Researcher: The target is the tRNA-binding domain of methionine--tRNA ligase from Halalkalibacterium halodurans: DFSKVELRIAEVIDAEPVKKADRLLKIQLDLGYEKRQVVSGIAKYYSPSDLIGKKVICVTNLKPVKLRGELSQGMILAGSEGDQLRLATVDGALPNGSLVK

The starting binder is an antibody Fv: VH: EVQLVESGGGLVQPGGSLRLSCAASGFSIRDLWMNWVRQAPGKGLEWVGEIGSKVHNYTTHYAESVKGRFTISRDDSKNSLYLQMNSLKTEDTAVYYCARLTNDYDFFGRVIPSSNPWGQGTTVTVSS VL: DIVMTQTPLSLSVTPGQPASISCKSSQSLSEGPENNYLNWVLQKPGQSPQRLIYEASNRASGVPDRFSGSGSGTDFTLKISRVEAEDVGVYYCMQDLDDPTFGQGTKLEIK

A model of the two together, with the target as the first chain:
Amino acid sequence: DFSKVELRIAEVIDAEPVKKADRLLKIQLDLGYEKRQVVSGIAKYYSPSDLIGKKVICVTNLKPVKLRGELSQGMILAGSEGDQLRLATVDGALPNGSLVK
Amino acid sequence: EVQLVESGGGLVQPGGSLRLSCAASGFSIRDLWMNWVRQAPGKGLEWVGEIGSKVHNYTTHYAESVKGRFTISRDDSKNSLYLQMNSLKTEDTAVYYCARLTNDYDFFGRVIPSSNPWGQGTTVTVSS
Amino acid sequence: DIVMTQTPLSLSVTPGQPASISCKSSQSLSEGPENNYLNWVLQKPGQSPQRLIYEASNRASGVPDRFSGSGSGTDFTLKISRVEAEDVGVYYCMQDLDDPTFGQGTKLEIK
Repeated sequence: DFSKVELRIAEVIDAEPVKKADRLLKIQLDLGYEKRQVVSGIAKYYSPSDLIGKKVICVTNLKPVKLRGELSQGMILAGSEGDQLRLATVDGALPNGSLVK
Repeated sequence: EVQLVESGGGLVQPGGSLRLSCAASGFSIRDLWMNWVRQAPGKGLEWVGEIGSKVHNYTTHYAESVKGRFTISRDDSKNSLYLQMNSLKTEDTAVYYCARLTNDYDFFGRVIPSSNPWGQGTTVTVSS
Repeated sequence: DIVMTQTPLSLSVTPGQPASISCKSSQSLSEGPENNYLNWVLQKPGQSPQRLIYEASNRASGVPDRFSGSGSGTDFTLKISRVEAEDVGVYYCMQDLDDPTFGQGTKLEIK
């Protein structure tokens, strides 16, 4: 049931470490129509500065959760192979908030 | 083998100073929060303090009982943690452990299994 | 500081019988149903402490499945389904929502 998952292009506008957590980042995403925060253990693979400006694919219709005091309103997608992880993105320029199918 | 090894304990008079070291092997402390915990003879565990990683600007927090007297530091290039203890009191007599108490999180922000070692401890005795 | 209160402080158990240890915190350690900032630590006689349970209910690596943790909010429980001789020691609950604090410990002995 892939059609039940809402995926949209988002731009990373900020990333910061989460207090008292190893390798956990709070990431600010611009979806065009709104901004939201997601929380991810991505610091093993990307520094905060590496993330800013990247276009990512965000799952936008998940129930919000709180982790170590930080609200997470989605997930970002990545590909992985062994110990490597790379963020999923789009091939060219599209507006923030564009649907991904 | 993942290991933490404390050293530097000994006998010291009240008002004295002592510096403890903790060497990590089999893993890197670079990205981790690290902790000191102590145990007075016949007593339970008492958290002493913590130090964050470089991305957290090496921020420290201390138990009220030691604040102003103890200083935690680290040297990531030597994979080591330190505890400087000044103005020691008899109440500071304890076995001192270094430990990793924080969790790992996966890409999705879910807690995952991690190695959270405690060292063997080093004994500090504060006595006249 | 978050105060952690354990009961009982001492247990004497016949081998093969179950044991249960309660830990209560002075404030909630939960953020939703999946995040509970409560850990259980065992210190065997003459040894350093070791983590048994993290996030209230997850067994640390190498911990036998006869150990289980449960609870949420302010009330948490560690259960041992069948106590064995090697389980003797002092069990501590510890919160890591804020600056860590420990319960007083529960000494488990074989009767």

How does it sit?

Modeller: The structures are computed, and every verdict on binding is a prediction drawn from them, not a measurement. Numbering is sequential along each chain; binder residues carry VH or VL, and the rest are the target's.

VH Phe107 and VH Phe108, in CDR-H3, lie against a hydrophobic patch that includes Ile42, Met75, Ile76 and Leu85. All three VH CDRs meet the charged loop from Val18 to Leu24, while CDR-L1 lies along Lys66 to Gly69.

Researcher: What does VH W33Q do?

Modeller: This CDR-H1 tryptophan rests against Lys19, Lys20 and Ala21, its backbone hydrogen-bonded to Asp22. Predicted affinity rises, and the edit is kept. Glutamine retains only the backbone bond, while VH Val55 gains contact with Pro48, and hydrogen bonds form from VH Tyr105 to Arg68 and VH Phe107 to Gly41. A smaller, polar residue may let the binder settle better against this charged loop.

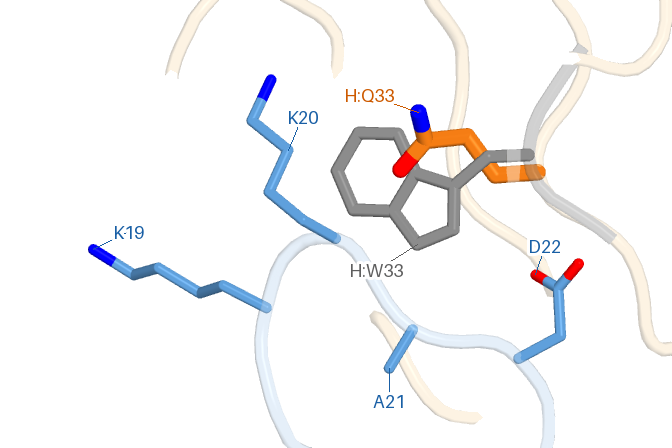
VH W33Q beside target Lys19 to Asp22, with the old side chain gray, the new one orange and target residues blue. Each close-up shows one of several predicted models, with close polar atoms joined by dashes; the description keeps to bonds found in a majority of the models.

Researcher: And VH Y105L?

Modeller: In CDR-H3, the tyrosine touches Ala21, Leu24 and Leu67 and hydrogen-bonds to Arg68. Predicted affinity is lower than for the best design so far, so tyrosine stays. Leucine reaches only Leu24, and may lack the shape or polarity this site favors.

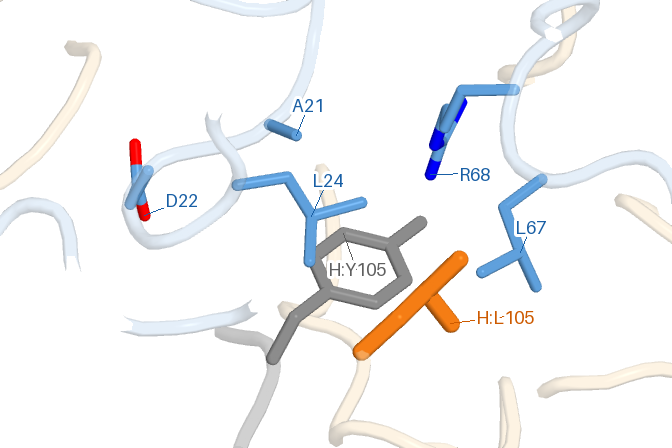
VH Y105L with target Ala21, Leu24, Leu67 and Arg68.

Researcher: What about VH V55L?

Modeller: This CDR-H2 valine touches Pro48. The edit is expected to enhance affinity and carries forward. Leucine adds Pro17 and Leu25, so its extra length probably fills this hydrophobic spot better. Elsewhere, VH Asp31 loses its packing against Arg23.

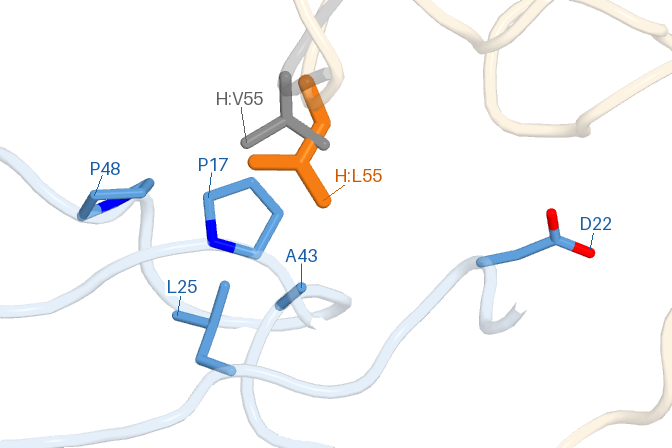
VH V55L with target Pro17, Leu25 and Pro48.

Researcher: How does VL L97E fare?

Modeller: The CDR-L3 leucine only grazes Arg68. Predicted affinity is about the same, so leucine stays. Glutamate just brushes Lys20 and Arg68, apparently too loosely for its opposite charge to count.

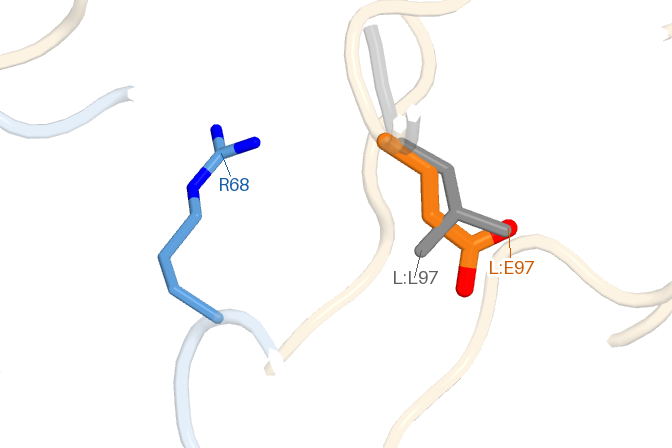
VL L97E with target Arg68.

Researcher: And VH D31Y?

Modeller: This CDR-H1 aspartate now only skims Asp22 and Arg23. Predicted affinity hardly moves, and the edit is dropped. Despite its size, tyrosine makes equally faint contact.

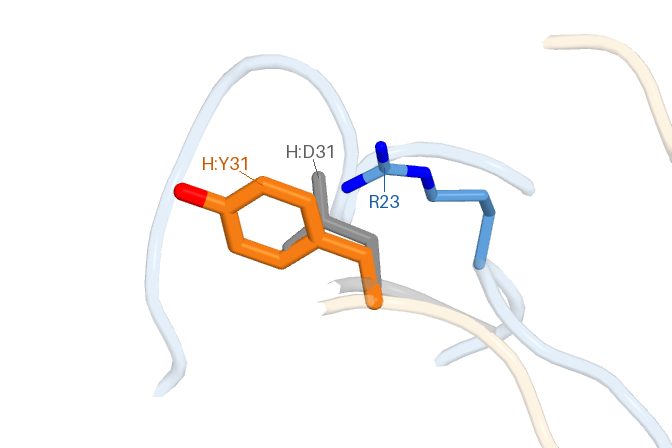
VH D31Y with target Arg23.

Researcher: What about VH D31V?

Modeller: Replacing the same lightly engaged aspartate again leaves predicted affinity level, so aspartate remains. Valine also skims Asp22 and Arg23, suggesting a tolerant position at the rim.

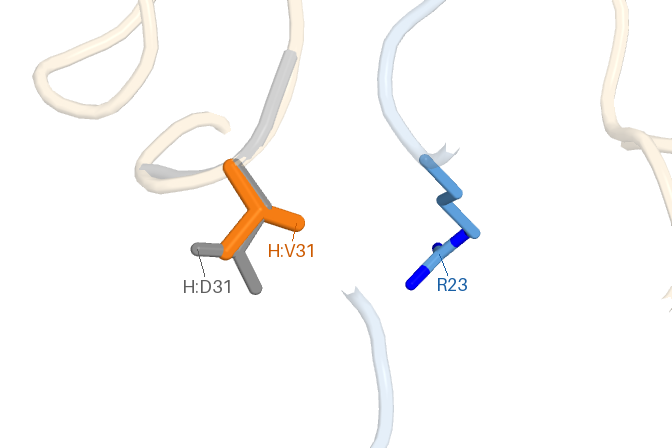
VH D31V with target Arg23.

Researcher: What happens with VH S115E?

Modeller: This CDR-H3 serine has no lasting target contact. The mutant is about as likely to bind, by the model, and is set aside. Glutamate finds no partner either.

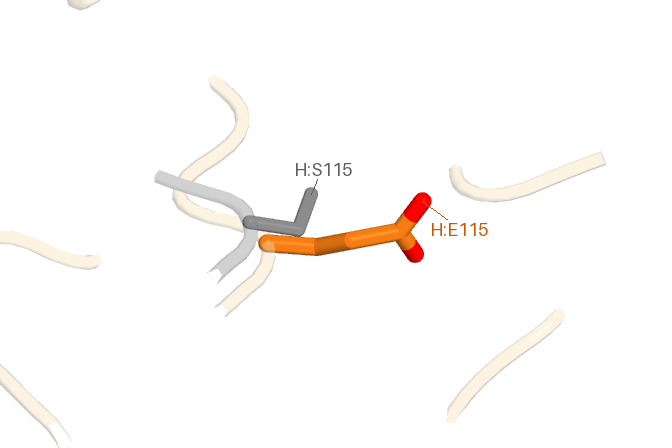
VH S115E, with no target residue near enough to draw.

Researcher: And VL D98E?

Modeller: The CDR-L3 aspartate lightly touches Lys20. Predicted affinity holds steady, and aspartate stays. Glutamate offers the same charge, and its longer reach brings no firmer contact.

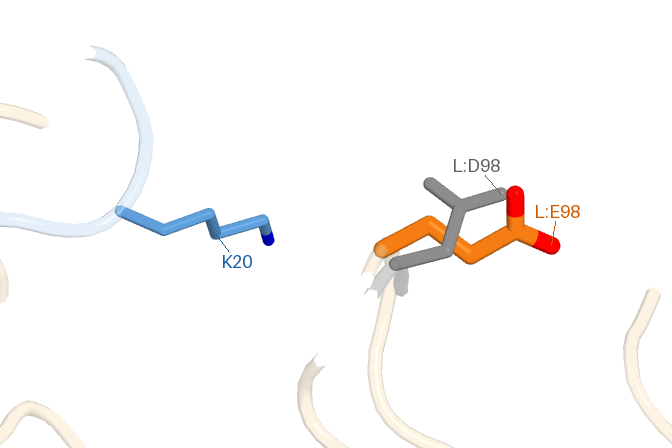
VL D98E with target Lys20.

Researcher: How about VH T102L?

Modeller: This CDR-H3 threonine hydrogen-bonds to Asp22. Predicted affinity is higher, making this mutant the best design so far. Leucine trades that bond for packing against Lys20, and the VL Asp98 backbone gains a hydrogen bond to that lysine. Salt bridges from VH Arg100 to Asp22 and VL Asp99 to Lys20 disappear, and VH Arg100 sits near Arg23, but VH Asp104 no longer crowds the like-charged Asp22. Covering the lysine's hydrocarbon stem plausibly helps outweigh the losses.

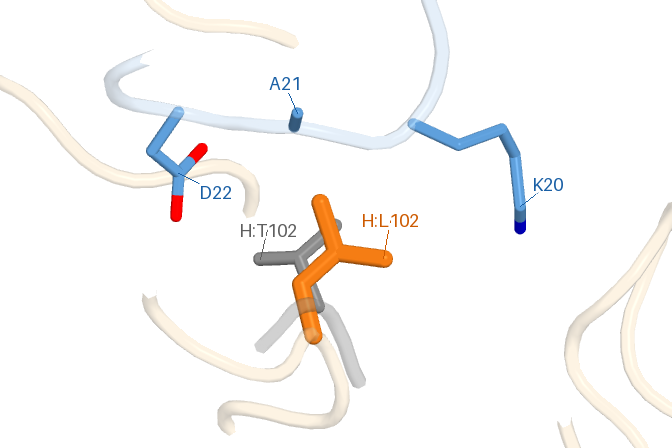
VH T102L with target Lys20, Ala21 and Asp22.

Researcher: What does VH D104W do?

Modeller: This CDR-H3 aspartate lies against Arg23 and forms a salt bridge with it. Predicted affinity falls, so aspartate is retained. Tryptophan still touches Arg23 but cannot pair with its charge, the likely cost. VH Leu32 also loses contact with Asp22.

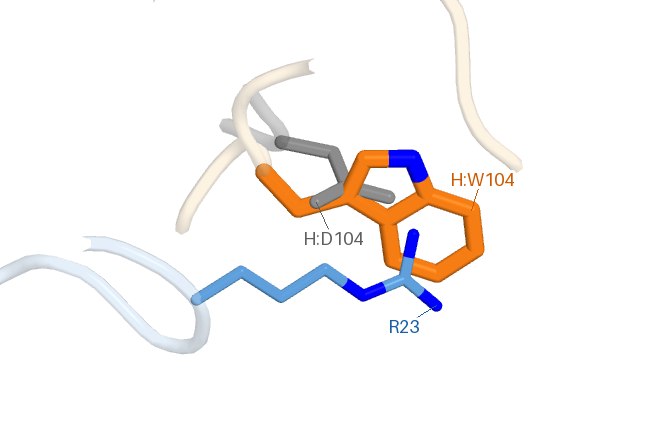
VH D104W with target Arg23.

Researcher: And VH R100K?

Modeller: The CDR-H3 arginine sits near the similarly positive Arg23. Predicted affinity is essentially unchanged, and arginine stays. Lysine avoids that pairing but scarcely reaches Asp22, so neither residue seems to contribute much now.

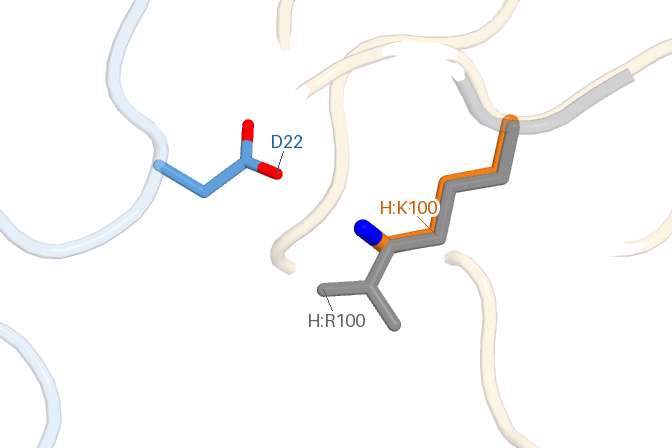
VH R100K with target Asp22.

Researcher: What about VL D96Q?

Modeller: This CDR-L3 aspartate holds Arg68 through a backbone hydrogen bond and a salt bridge. Predicted affinity is similar, so the edit is left out. Glutamine keeps the backbone bond only. Among other shifts, VL Leu97 gains a backbone bond to Arg68 and VL Asp99 regains its bridge to Lys20, which may compensate.

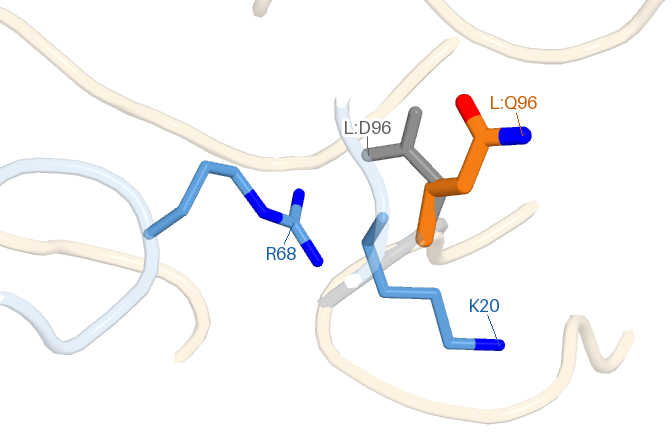
VL D96Q with target Lys20 and Arg68.

Researcher: How does VH R30I fare?

Modeller: This CDR-H1 arginine makes no stable contact with the target. Predicted affinity stays level, and arginine remains. Isoleucine is likewise unengaged, probably too peripheral to matter.

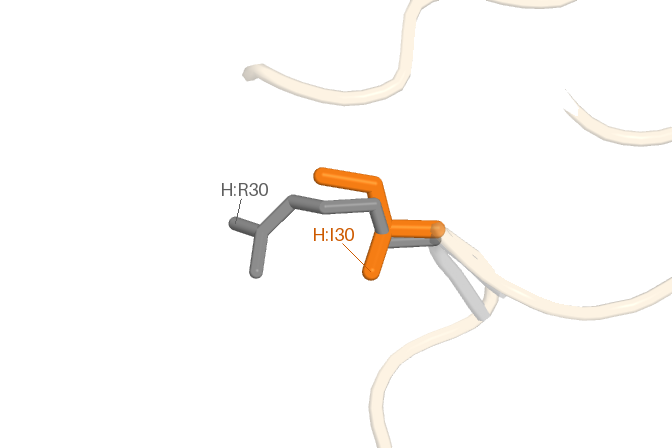
VH R30I, with no target residue near enough to draw.

Researcher: And VH Y105H?

Modeller: The tyrosine still touches Ala21, Leu24 and Leu67 and bonds to Arg68. The mutant is about as likely to bind, by the model, so tyrosine stays. Histidine keeps only Leu24, just as leucine does, so those contacts don't explain their different outcomes. Perhaps a flat, polar ring matters more than any particular contact.

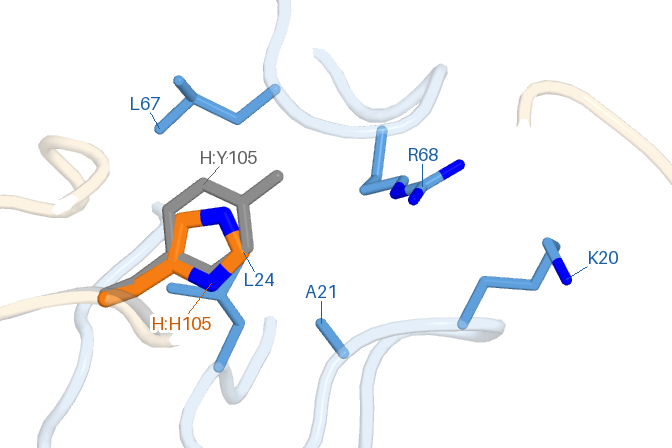
VH Y105H with target Ala21, Leu24, Leu67 and Arg68.

Researcher: What happens with VH Q33H?

Modeller: The glutamine bonds to Asp22 through its backbone. Predicted affinity changes little, and glutamine is retained. Histidine adds a side-chain hydrogen bond to Asp22 without evident benefit. Both residues fit the idea that this spot prefers something smaller and more polar than tryptophan.

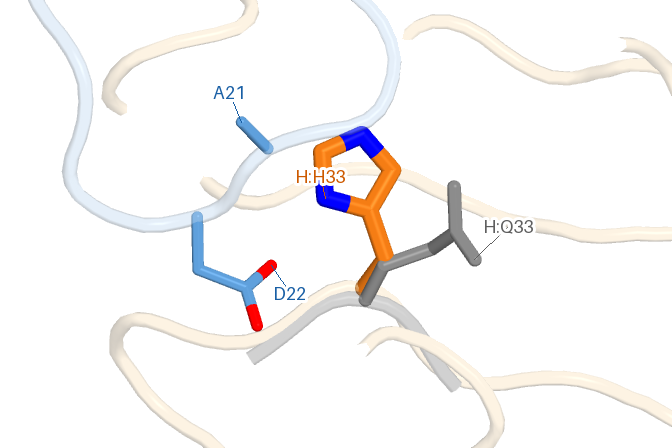
VH Q33H with target Ala21 and Asp22.

Researcher: How about VL D98T?

Modeller: The aspartate's backbone now hydrogen-bonds to Lys20. Predicted affinity is comparable, so aspartate stays. Threonine makes the same bond, which presumably depends little on the side chain.

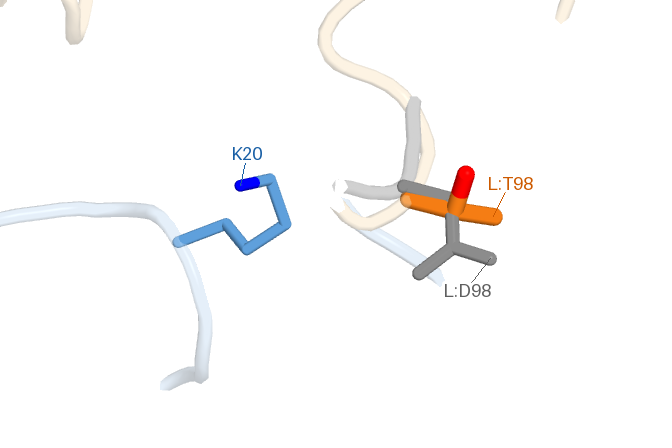
VL D98T with target Lys20.

Researcher: And VL E31R?

Modeller: This CDR-L1 glutamate nestles against Lys66, Leu67 and Arg68, hydrogen-bonding to the backbone of Arg68 and Gly69. The edit is expected to reduce affinity and is discarded. Arginine merely grazes Lys66; VH Tyr105 also loses Leu67 and its bond to Arg68, and VH Asp106 its bond to Gly41. An arginine side chain cannot accept hydrogen bonds from backbone amides, and is probably repelled by this positive stretch.

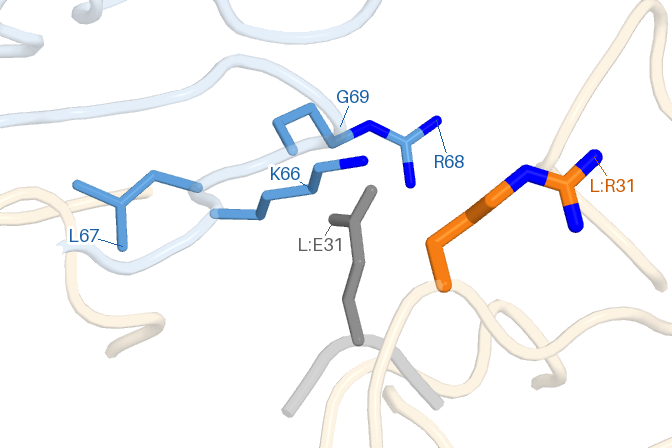
VL E31R with target Lys66, Leu67, Arg68 and Gly69.

Researcher: Which design is best overall?

Modeller: The one combining VH W33Q, VH V55L and VH T102L. Its predicted affinity is far higher than the starting design's, and its interface is modelled with confidence: VH: EVQLVESGGGLVQPGGSLRLSCAASGFSIRDLQMNWVRQAPGKGLEWVGEIGSKLHNYTTHYAESVKGRFTISRDDSKNSLYLQMNSLKTEDTAVYYCARLLNDYDFFGRVIPSSNPWGQGTTVTVSS VL: DIVMTQTPLSLSVTPGQPASISCKSSQSLSEGPENNYLNWVLQKPGQSPQRLIYEASNRASGVPDRFSGSGSGTDFTLKISRVEAEDVGVYYCMQDLDDPTFGQGTKLEIK

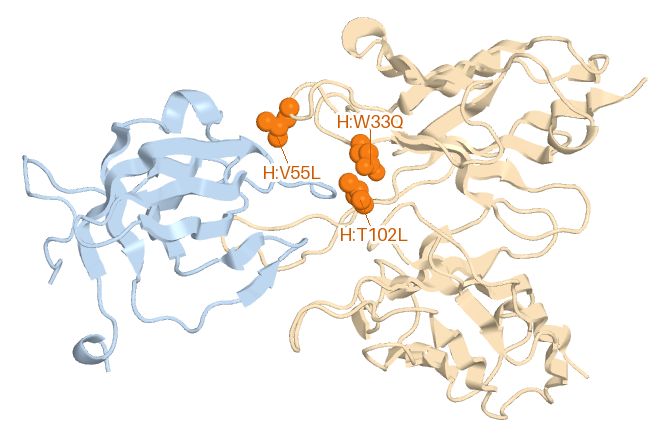
The final complex, with the target pale blue, the binder pale orange and the side chains that differ from the start as orange spheres.

Researcher: So what does this target want from a binder?

Modeller: The predictions favor leucine at VH 55 against Pro17, Leu25 and Pro48, leucine at VH 102 against Lys20, and glutamine or histidine at VH 33. They favor acidic side chains where these engage basic stretches closely, with VH Asp104 at Arg23 and VL Glu31 along Lys66 to Gly69, although the salt bridge from VL Asp96 is dispensable. At VH 105, they favor a polar ring, either tyrosine or histidine.

VH Phe107 and VH Phe108 cover the hydrophobic patch, and VH Glu50 pairs with Lys20, but no mutant tests them. The edits at VH 30, 31, 100 and 115 and VL 97 and 98 make little predicted difference. The predictions argue against tryptophan at VH 33 or 104, leucine at VH 105, and arginine's positive charge at VL 31.